# Mutating a nanobody against trehalose 6-phosphate phosphatase

The target was trehalose 6-phosphate phosphatase from Hyphomicrobiales.

Target sequence: MRGVQKPPTLDLPAGQWALFLDIDGTLLEHASHPDAVFVSEELRGLLGNIEQRLGGALAFITGRSVSVADRLFHPLKLRVAGLYGLEHRLTPDGPVEVADAPADVAALADAIEAELGRNQVYIERKGPILAIHTRAAPHLLARATHLVEQALAQLPDGYRVILGNAGVELMPLEAAKGAAVRRFMTIPPFAGRRPVFLGDDAPDENGFEAINEAGGISIRIRPRGPTAAEYVLNDVSSAIGWLKANFETSPVP

Starting nanobody, numbered sequentially along the chain: QVQLVESGGGLVQPGGSLRLSCAASGITISINTVGWYRQAPGKQRELVARSSRDGTLNYADSVKGRFTISRDNDKSTVYLQMNSLKPEDTAVYYCNILFLDERYSELHSSWGQGTQVTVSS

Here is the predicted structure of the unmutated complex.
């Protein structure tokens, strides 16, 4: 039964695995504002060690932009799919490839901000993606959701809305974590490996489905309701512990 | 897959009436937000009427009192009754459904192909 059991200890050599990681709610606890998170030296060190043990088959799959992910984890630079895959950096030293943006949602963002009040919620503008963060003002989630629904109906085909616990996002259909995972799996060093994906929220469900189709290991952090993920872990601390046990330190056969 | 097919458009004189229908397949309309939008040549698509999933009705100011949205859940059909039609109501009318994919907590939008309404002497 999916979503009710803890993930196994991985016994295969590191070179057989590809690892994909969400950031917020998976590696870092959620904060009241997305800029109020910290990345410890311990976490940076862990991810660097894992990347080396995997021969580079480690990538972030995140709703954050590539530049924000780089800033958070500086000086560590990993392969990353940012903005749910609208931005890709396929090698650590490579360029950031950006998908064509179908529409500028700035006017919709301005209208929503005016309706909600400038200082009531954080409205994040990520190119064609609009995110409303309500963790600091949970009573506004229903209103924010309604406004984003109205905005969706004003856009051409090819957009969707992600309904989160503490926020809501409007984005192009091309912004999909599953597609980002599949893209990495077509190139070295990921190709031919068994994928693993850890994520914590509604945007990650698309990624879990891609992992399951590939015969990989999907892990939902702090589950709330049904999930496509095969396994669950209770919290960020458990996710970090599992990563240490399986990728930083290998058991001796 | 969701499919929406509009019908009932046509040519009508000012003051006349039309009833638009939108037949939905592949979706349960009773739990979703449904609406009618219109687009005149050279203009942006605009809301005409919306029936939200919670039962709330919204109308554009230009059509209040003249247009009525309704739905027949058993027939999976959304209607727009248009009375007292004016030349400025001339447009292509589109049916829209906003539906929740609960598996992924995603809200999606689906549109019909549109039906032409022309109001002229």
């Amino acid at each position: 039964m999916r979503g009710v059991q803890k993930p196994p200890t991985l016994d295969l050599p590191a070179g057989q695995w590809a690892l994909f990681l969400d950031i917020d709610g998976t590696l870092l606890e959620h904060a009241s504002h997305p800029d109020a998170v910290f990345v410890s030296e311990e976490l940076r060190g862990l991810l660097g060690n894992i990347e080396q043990r995997l021969g580079g088959a480690l990538a972030f799959i995140t709703g954050r932009s590539v530049s924000v992910a780089d800033r958070l984890f500086h000086p560590l630079k990993l392969r990353v799919a940012g903005l749910y895959g609208l931005e890709h950096r396929l090698t650590p030293d490579g360029p950031v490839e950006v998908a064509d943006a179908p529409a500028d949602v700035a006017a919709l963002a301005d209208a929503i901000e005016a309706e909600l009040g400038r200082n009531q919620v954080y409205i994040e503008r990520k190119g064609p993606i609009l995110a409303i963060h309500t963790r600091a003002a949970p009573h506004l989630l229903a209103r924010a959701t309604h406004l984003v629904e109205q905005a969706l109906a004003q856009l051409p085909d090819g957009y969707r809305v992600i309904l989160g616990n503490a926020g809501v996002e409007l984005m192009p259909l091309e912004a999909a974590k599953g597609a980002a995972v599949r893209r990495f799996m077509t190139i070295p060093p990921f190709a031919g490996r068994r994928p693993v994906f850890l994520g914590d929220d509604a945007p990650d469900e698309n990624g879990f489905e891609a992992i399951n189709e590939a015969g990989g290991i999907s892990i939902r952090i702090r589950p709330r309701g049904p999930t496509a993920a095969e396994y669950v872990l209770n919290d960020v601390s458990s996710a970090i512990g599992w990563l240490k046990a399986n990728f930083e330190t290998s058991p001796v056969p | 897959q969701v499919q929406l097919v509009e019908s009932g458009g046509g040519l009508v004189q000012p003051g006349g009436s039309l009833r638009l229908s939108c037949a939905a397949s592949g979706i349960t309309i009773s739990i979703n937000t449904v609406g009618w939008y219109r687009q005149a040549p050279g203009k942006q698509r605009e809301l005409v009427a919306r029936s939200s999933r919670d039962g709330t009705l919204n109308y554009a100011d230009s059509v209040k009192g003249r247009f009525t949205i309704s739905r027949d859940n058993d027939k999976s059909t959304v209607y727009l009754q248009m009375n007292s039609l004016k030349p400025e109501d001339t447009a292509v009318y589109y049916c829209n459904i906003l539906f929740l994919d609960e598996r992924y907590s995603e809200l999606h939008s689906s549109w019909g192909q549109g039906t032409q309404v022309t109001v002229s002497s």

All structures were computed, and every verdict on binding came from a predicted score for the interface, not from a measurement.

Candidate 1. The mutation L107->R was made in the nanobody's CDR3, where leucine lay against target E149 and V161 and formed a backbone-to-backbone hydrogen bond with V161. By the score, the candidate was inferior to the starting parent sequence. No reliable binding pose emerged, perhaps because a long, charged side chain fitted poorly beside the nonpolar V161.

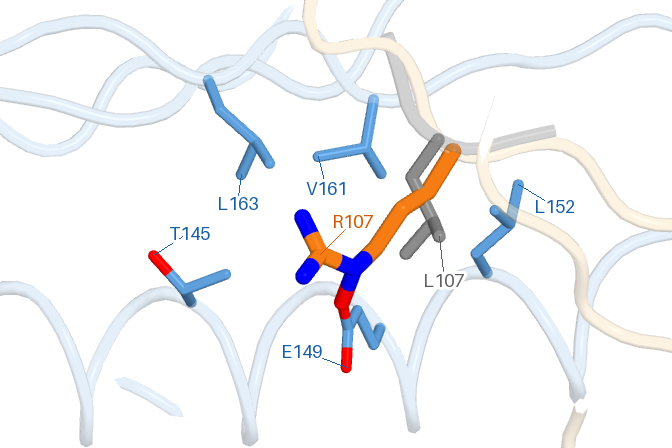
L107->R near target E149, L152, V161 and L163, with the old side chain gray, the new one orange and target residues blue. These views use one predicted model apiece and draw its polar contacts as dashes; the discussion ignores those that don't recur across predictions.

Candidate 2. S105->P/E106->T/S109->N altered three CDR3 residues. S105 had a backbone hydrogen bond to target L163, E106 had a salt bridge to R160 and touched I162, and S109 rested on L152. The combination proved inferior, and its placement was uncertain. Proline lacks a backbone NH and threonine cannot form the salt bridge, so either could have contributed.

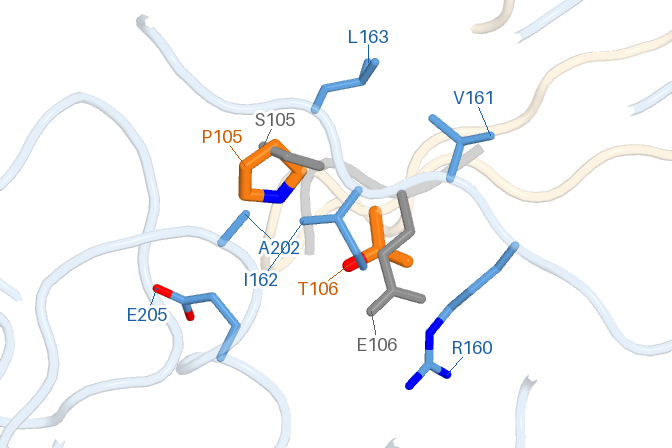
S105->P/E106->T near target R160, I162 and L163.

Candidate 3. L107->F put an aromatic ring in place of the leucine touching target E149 and V161. The score rated it inferior, and the model could not dock it with confidence. Hydrophobicity alone was apparently insufficient, and the ring may have been too bulky.

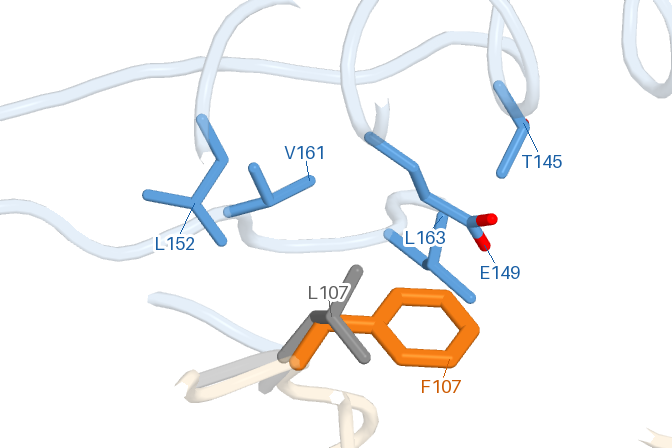
L107->F near target E149, L152, V161 and L163.

Candidate 4. R50->Y/E106->P replaced a CDR2 arginine lying against target Q150 and the glutamate paired with R160. This pair was inferior by the score and yielded no dependable pose. Losing the salt bridge or constraining the CDR3 backbone were plausible causes, though the tyrosine's effect could not be separated from them.

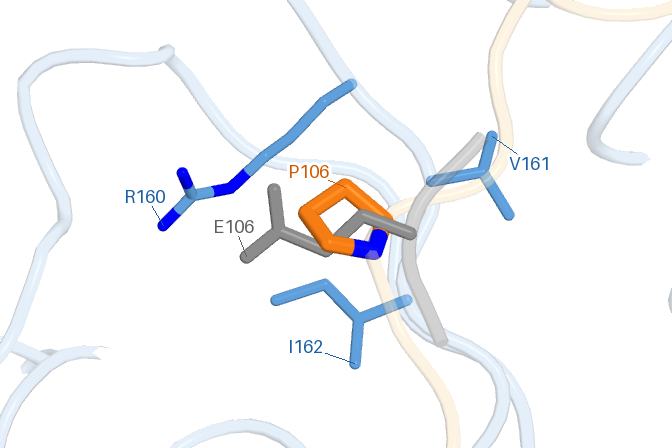
E106->P near target R160, V161 and I162.

Candidate 5. N96->D/L107->F/S109->N changed a residue grazing target A153, the leucine on E149 and V161, and the serine on L152. The result was inferior to the parent sequence, with no well-defined pose. Since F107 had been unfavorable alone, little could be inferred about the other two mutations.

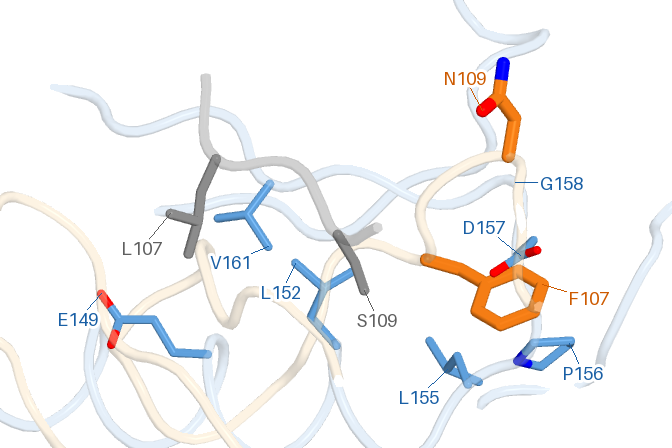
L107->F/S109->N overlaid on the parent's pose, near target E149, L152 and V161.

Candidate 6. N96->K/S109->R introduced positive charges where the nanobody brushed target A153 and touched L152. By the score it was inferior, and the complex was not confidently modelled. Long, charged side chains may have been ill suited to this nonpolar patch.

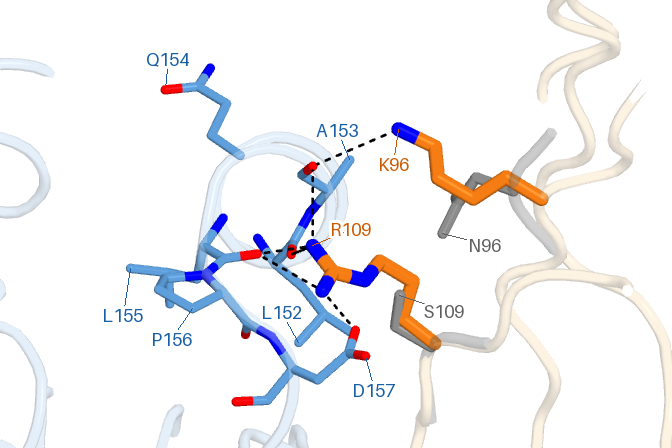
N96->K/S109->R near target L152, A153 and D157.

Candidate 7. T28->D/L98->Q/Y104->K combined one CDR1 mutation with two in CDR3. T28 had no persistent contact, L98 lay against target E149 and L152, and Y104 touched E205, N206 and E209, hydrogen-bonding to the last. Superior by the score, this candidate became the parent sequence. D28 remained free of steady contacts, Q98 hydrogen-bonded to the backbone of E149, and K104 lay against E205 and formed a salt bridge with E209. Both new polar bonds plausibly helped, but neither was tested alone.

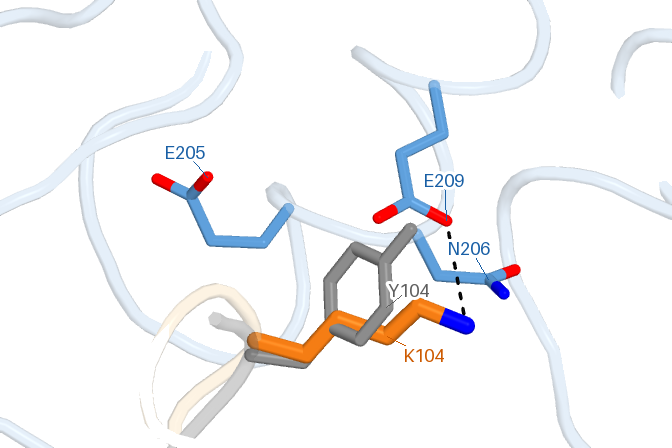
Y104->K near target E205, N206 and E209.

Candidate 8. L107->P was made in the new parent sequence, where the leucine touched target E149 and L152 and retained its backbone bond to V161. The score judged it far inferior, and no credible pose remained. Proline cannot donate a backbone hydrogen bond and probably disrupted the pairing with the target's strand.

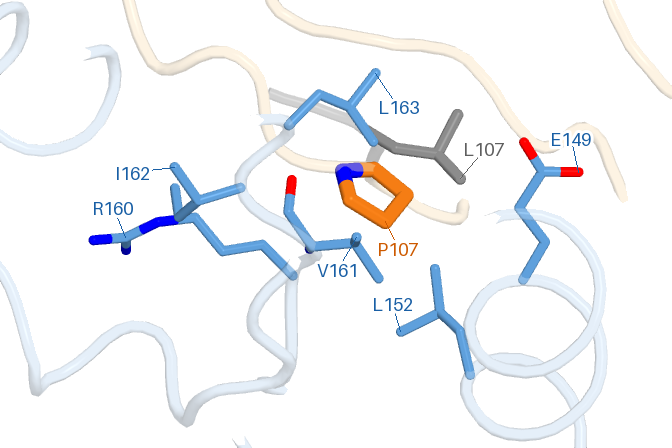
L107->P overlaid on the parent's pose, near target E149, L152 and V161.

Candidate 9. L107->D substituted a short acid for the same leucine on target E149 and L152. It was far inferior by the score and could not be placed reliably. A carboxylate would be expected to sacrifice nonpolar packing and might repel E149.

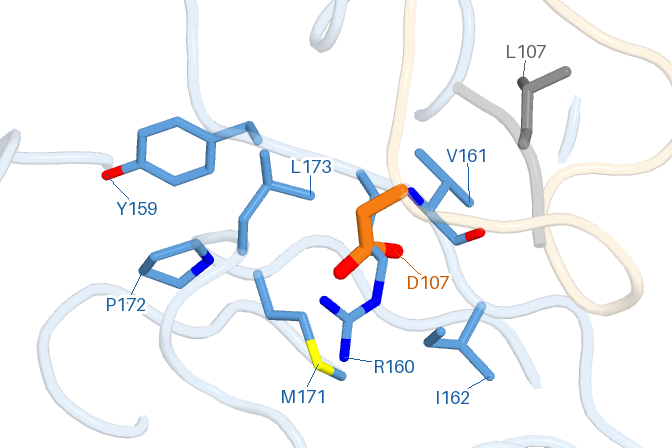
L107->D overlaid on the parent's pose, near target R160, V161 and I162.

Candidate 10. L107->R was tested in this background, replacing the leucine that met target E149 and L152. The outcome was far inferior, again without a settled pose. As both charges fared badly, the site seemed to need a nonpolar side chain despite the neighboring glutamate.

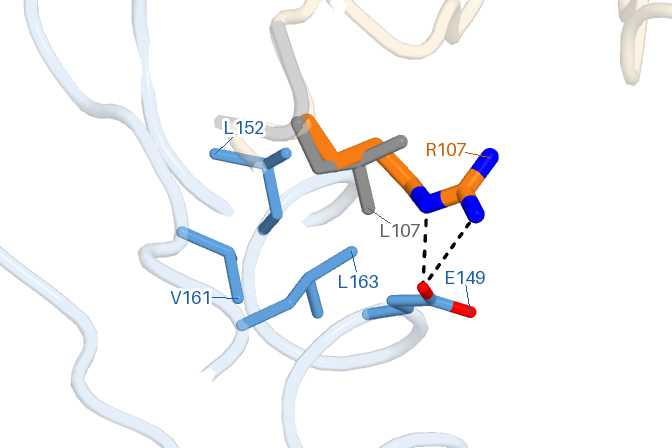
L107->R near target E149, L152, V161 and L163.

Candidate 11. L107->I moved the branch point of the side chain lying on target E149 and L152. The score placed it superior to the parent sequence, and it was carried forward. I107 kept the E149 contact and the backbone bond to V161, and touched L163 in place of L152. Isoleucine favors extended backbones, so it may have supported the strand pairing while preserving aliphatic packing.

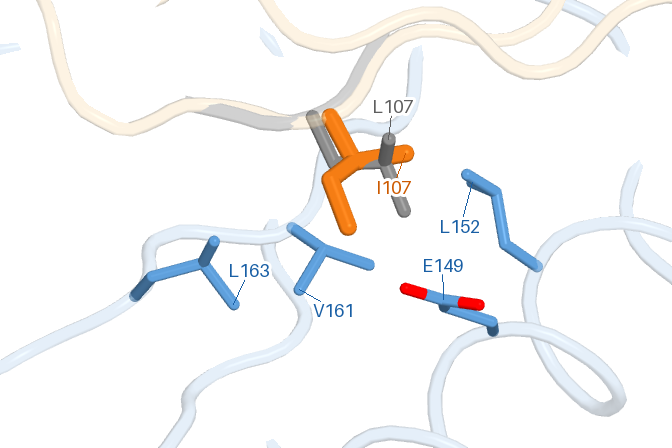
L107->I near target E149, L152, V161 and L163.

Candidate 12. N96->L replaced the asparagine that grazed target A153. This candidate was superior by the score and became the parent sequence. L96 still made only marginal contact with A153, and the nanobody's S109 lost its contact with L152. The contacts did not explain the gain.

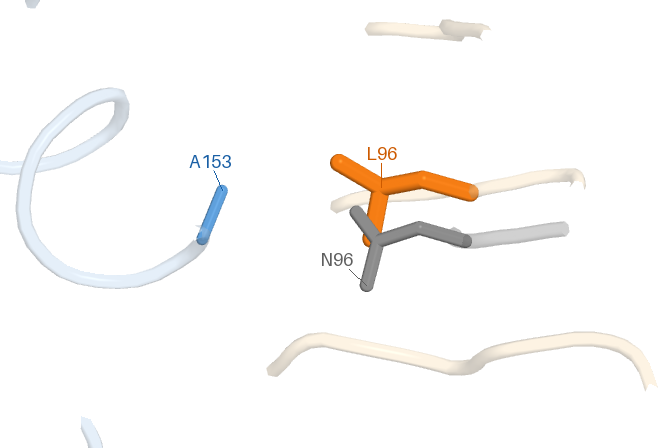
N96->L near target A153.

Candidate 13. R50->Q/L100->G removed an arginine that now formed a salt bridge with target E149 and touched Q150, together with a leucine that brushed L163. By the score the pair was far inferior, and its binding pose was unresolved. The lost charge pair was a likely cause, although glycine might also have loosened CDR3.

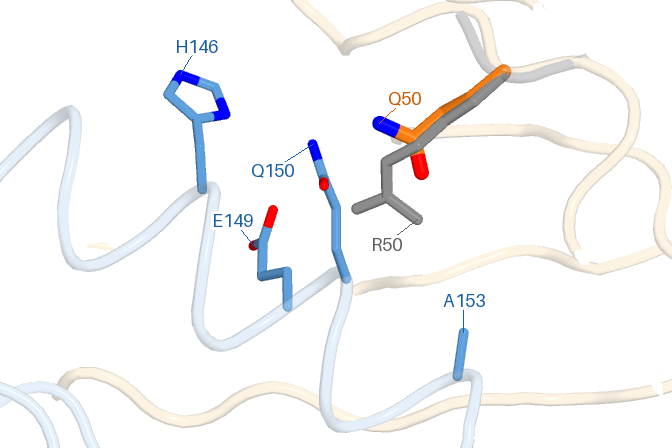
R50->Q overlaid on the parent's pose, near target H146, E149 and Q150.

Candidate 14. S52->D changed a CDR2 serine that only skimmed target H146. The candidate was about equivalent by the score, so the parent sequence was retained. D52 packed against H146, but the added contact brought no evident advantage.

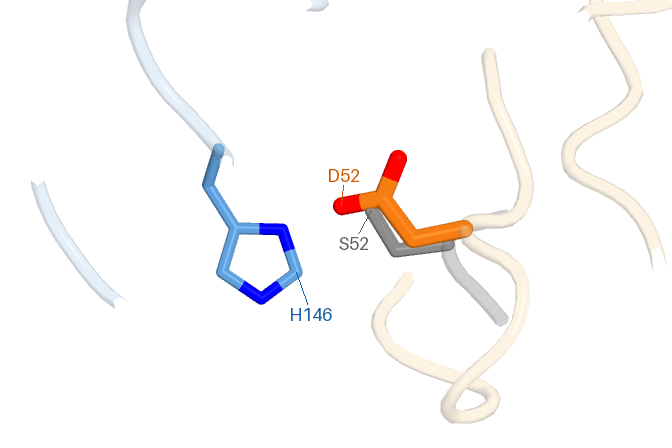
S52->D near target H146.

Candidate 15. I31->E/D101->N changed one residue in CDR1 and one in CDR3, neither in steady contact with the target. It emerged superior by the score and was adopted. The new residues also lacked steady contacts, but the nanobody's T33 gained a hydrogen bond to target E149, and its R103 gained packing and a salt bridge with E205. The effect was probably indirect, perhaps through repositioned loops, and could not be assigned to either mutation.

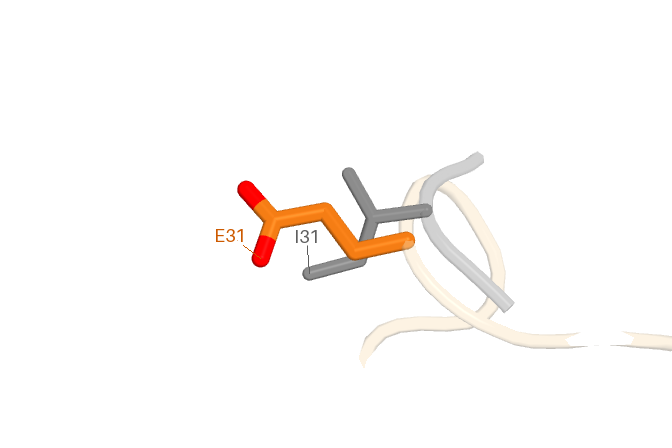
I31->E, with no target residue close enough to be drawn.

Candidate 16. I107->G deleted a side chain that now touched target E149, V161 and L163, at the residue whose backbone bonded to V161. The score found it far inferior, and no trustworthy pose was obtained. Glycine could still form backbone bonds, which suggested that side-chain packing or backbone stiffness was also needed.

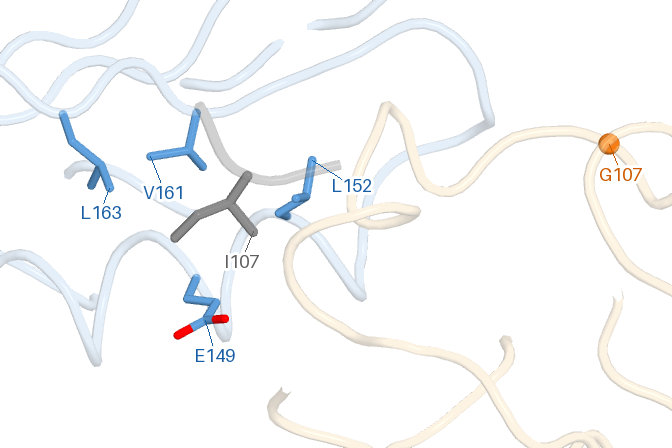
I107->G overlaid on the parent's pose, near target E149, V161 and L163.

Candidate 17. R50->S/R53->Y/D54->E altered three CDR2 residues. Both arginines formed salt bridges with target E149, R50 also touched Q150, and D54 hydrogen-bonded to H146. The candidate was far inferior by the score. None of the replacements held a steady contact, and the bond from nanobody T33 to E149 disappeared. Dismantling the polar network around E149 was the likely reason.

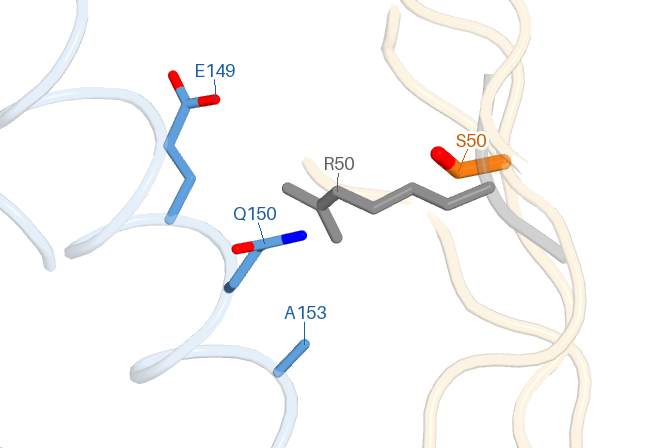
R50->S near target E149, Q150 and A153.

The best design was candidate 15, which carried T28->D/I31->E/N96->L/L98->Q/D101->N/Y104->K/L107->I. It was far superior to the starting nanobody by the score, and its interface was predicted with confidence.

Final sequence: QVQLVESGGGLVQPGGSLRLSCAASGIDISENTVGWYRQAPGKQRELVARSSRDGTLNYADSVKGRFTISRDNDKSTVYLQMNSLKPEDTAVYYCLIQFLNERKSEIHSSWGQGTQVTVSS

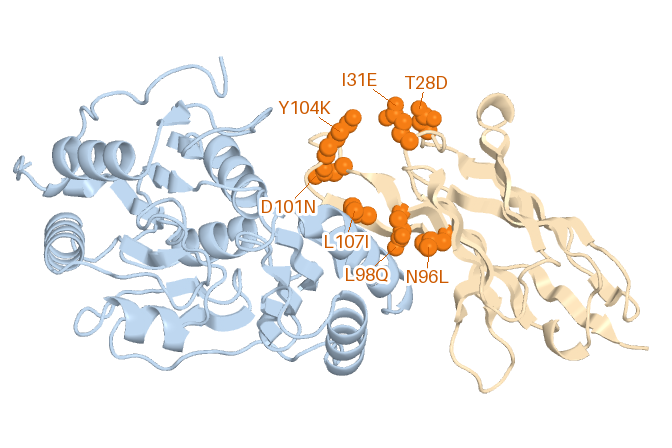
The final complex, with the target pale blue, the nanobody pale orange and side chains differing from the start shown as orange spheres.

The predictions favored a CDR3 paired with the target's strand, through backbone bonds from nanobody S105 to L163 and from I107 to V161. Position 107 needed a medium-sized aliphatic side chain, with isoleucine preferred to leucine. Alongside it, the acidic E106 paired with target R160, which H108 also touched.

On the target's helix, E149 was met by the nanobody's positively charged R50 and R53 and by hydrogen bonds from T33 and Q98. Nanobody D54 bonded to H146, framework Y37 and W111 covered A153, and leucine was favored over asparagine at nearby position 96. The acidic target pair E205 and E209 appeared to suit a positive side chain, supplied first by K104 and in the final model by R103.

The predictions argued most directly against a charge, an aromatic ring, proline or glycine at nanobody position 107. They also disfavored replacing R50, R53 or E106, or placing charges at 96 and 109, although those mutations were tested only in combinations.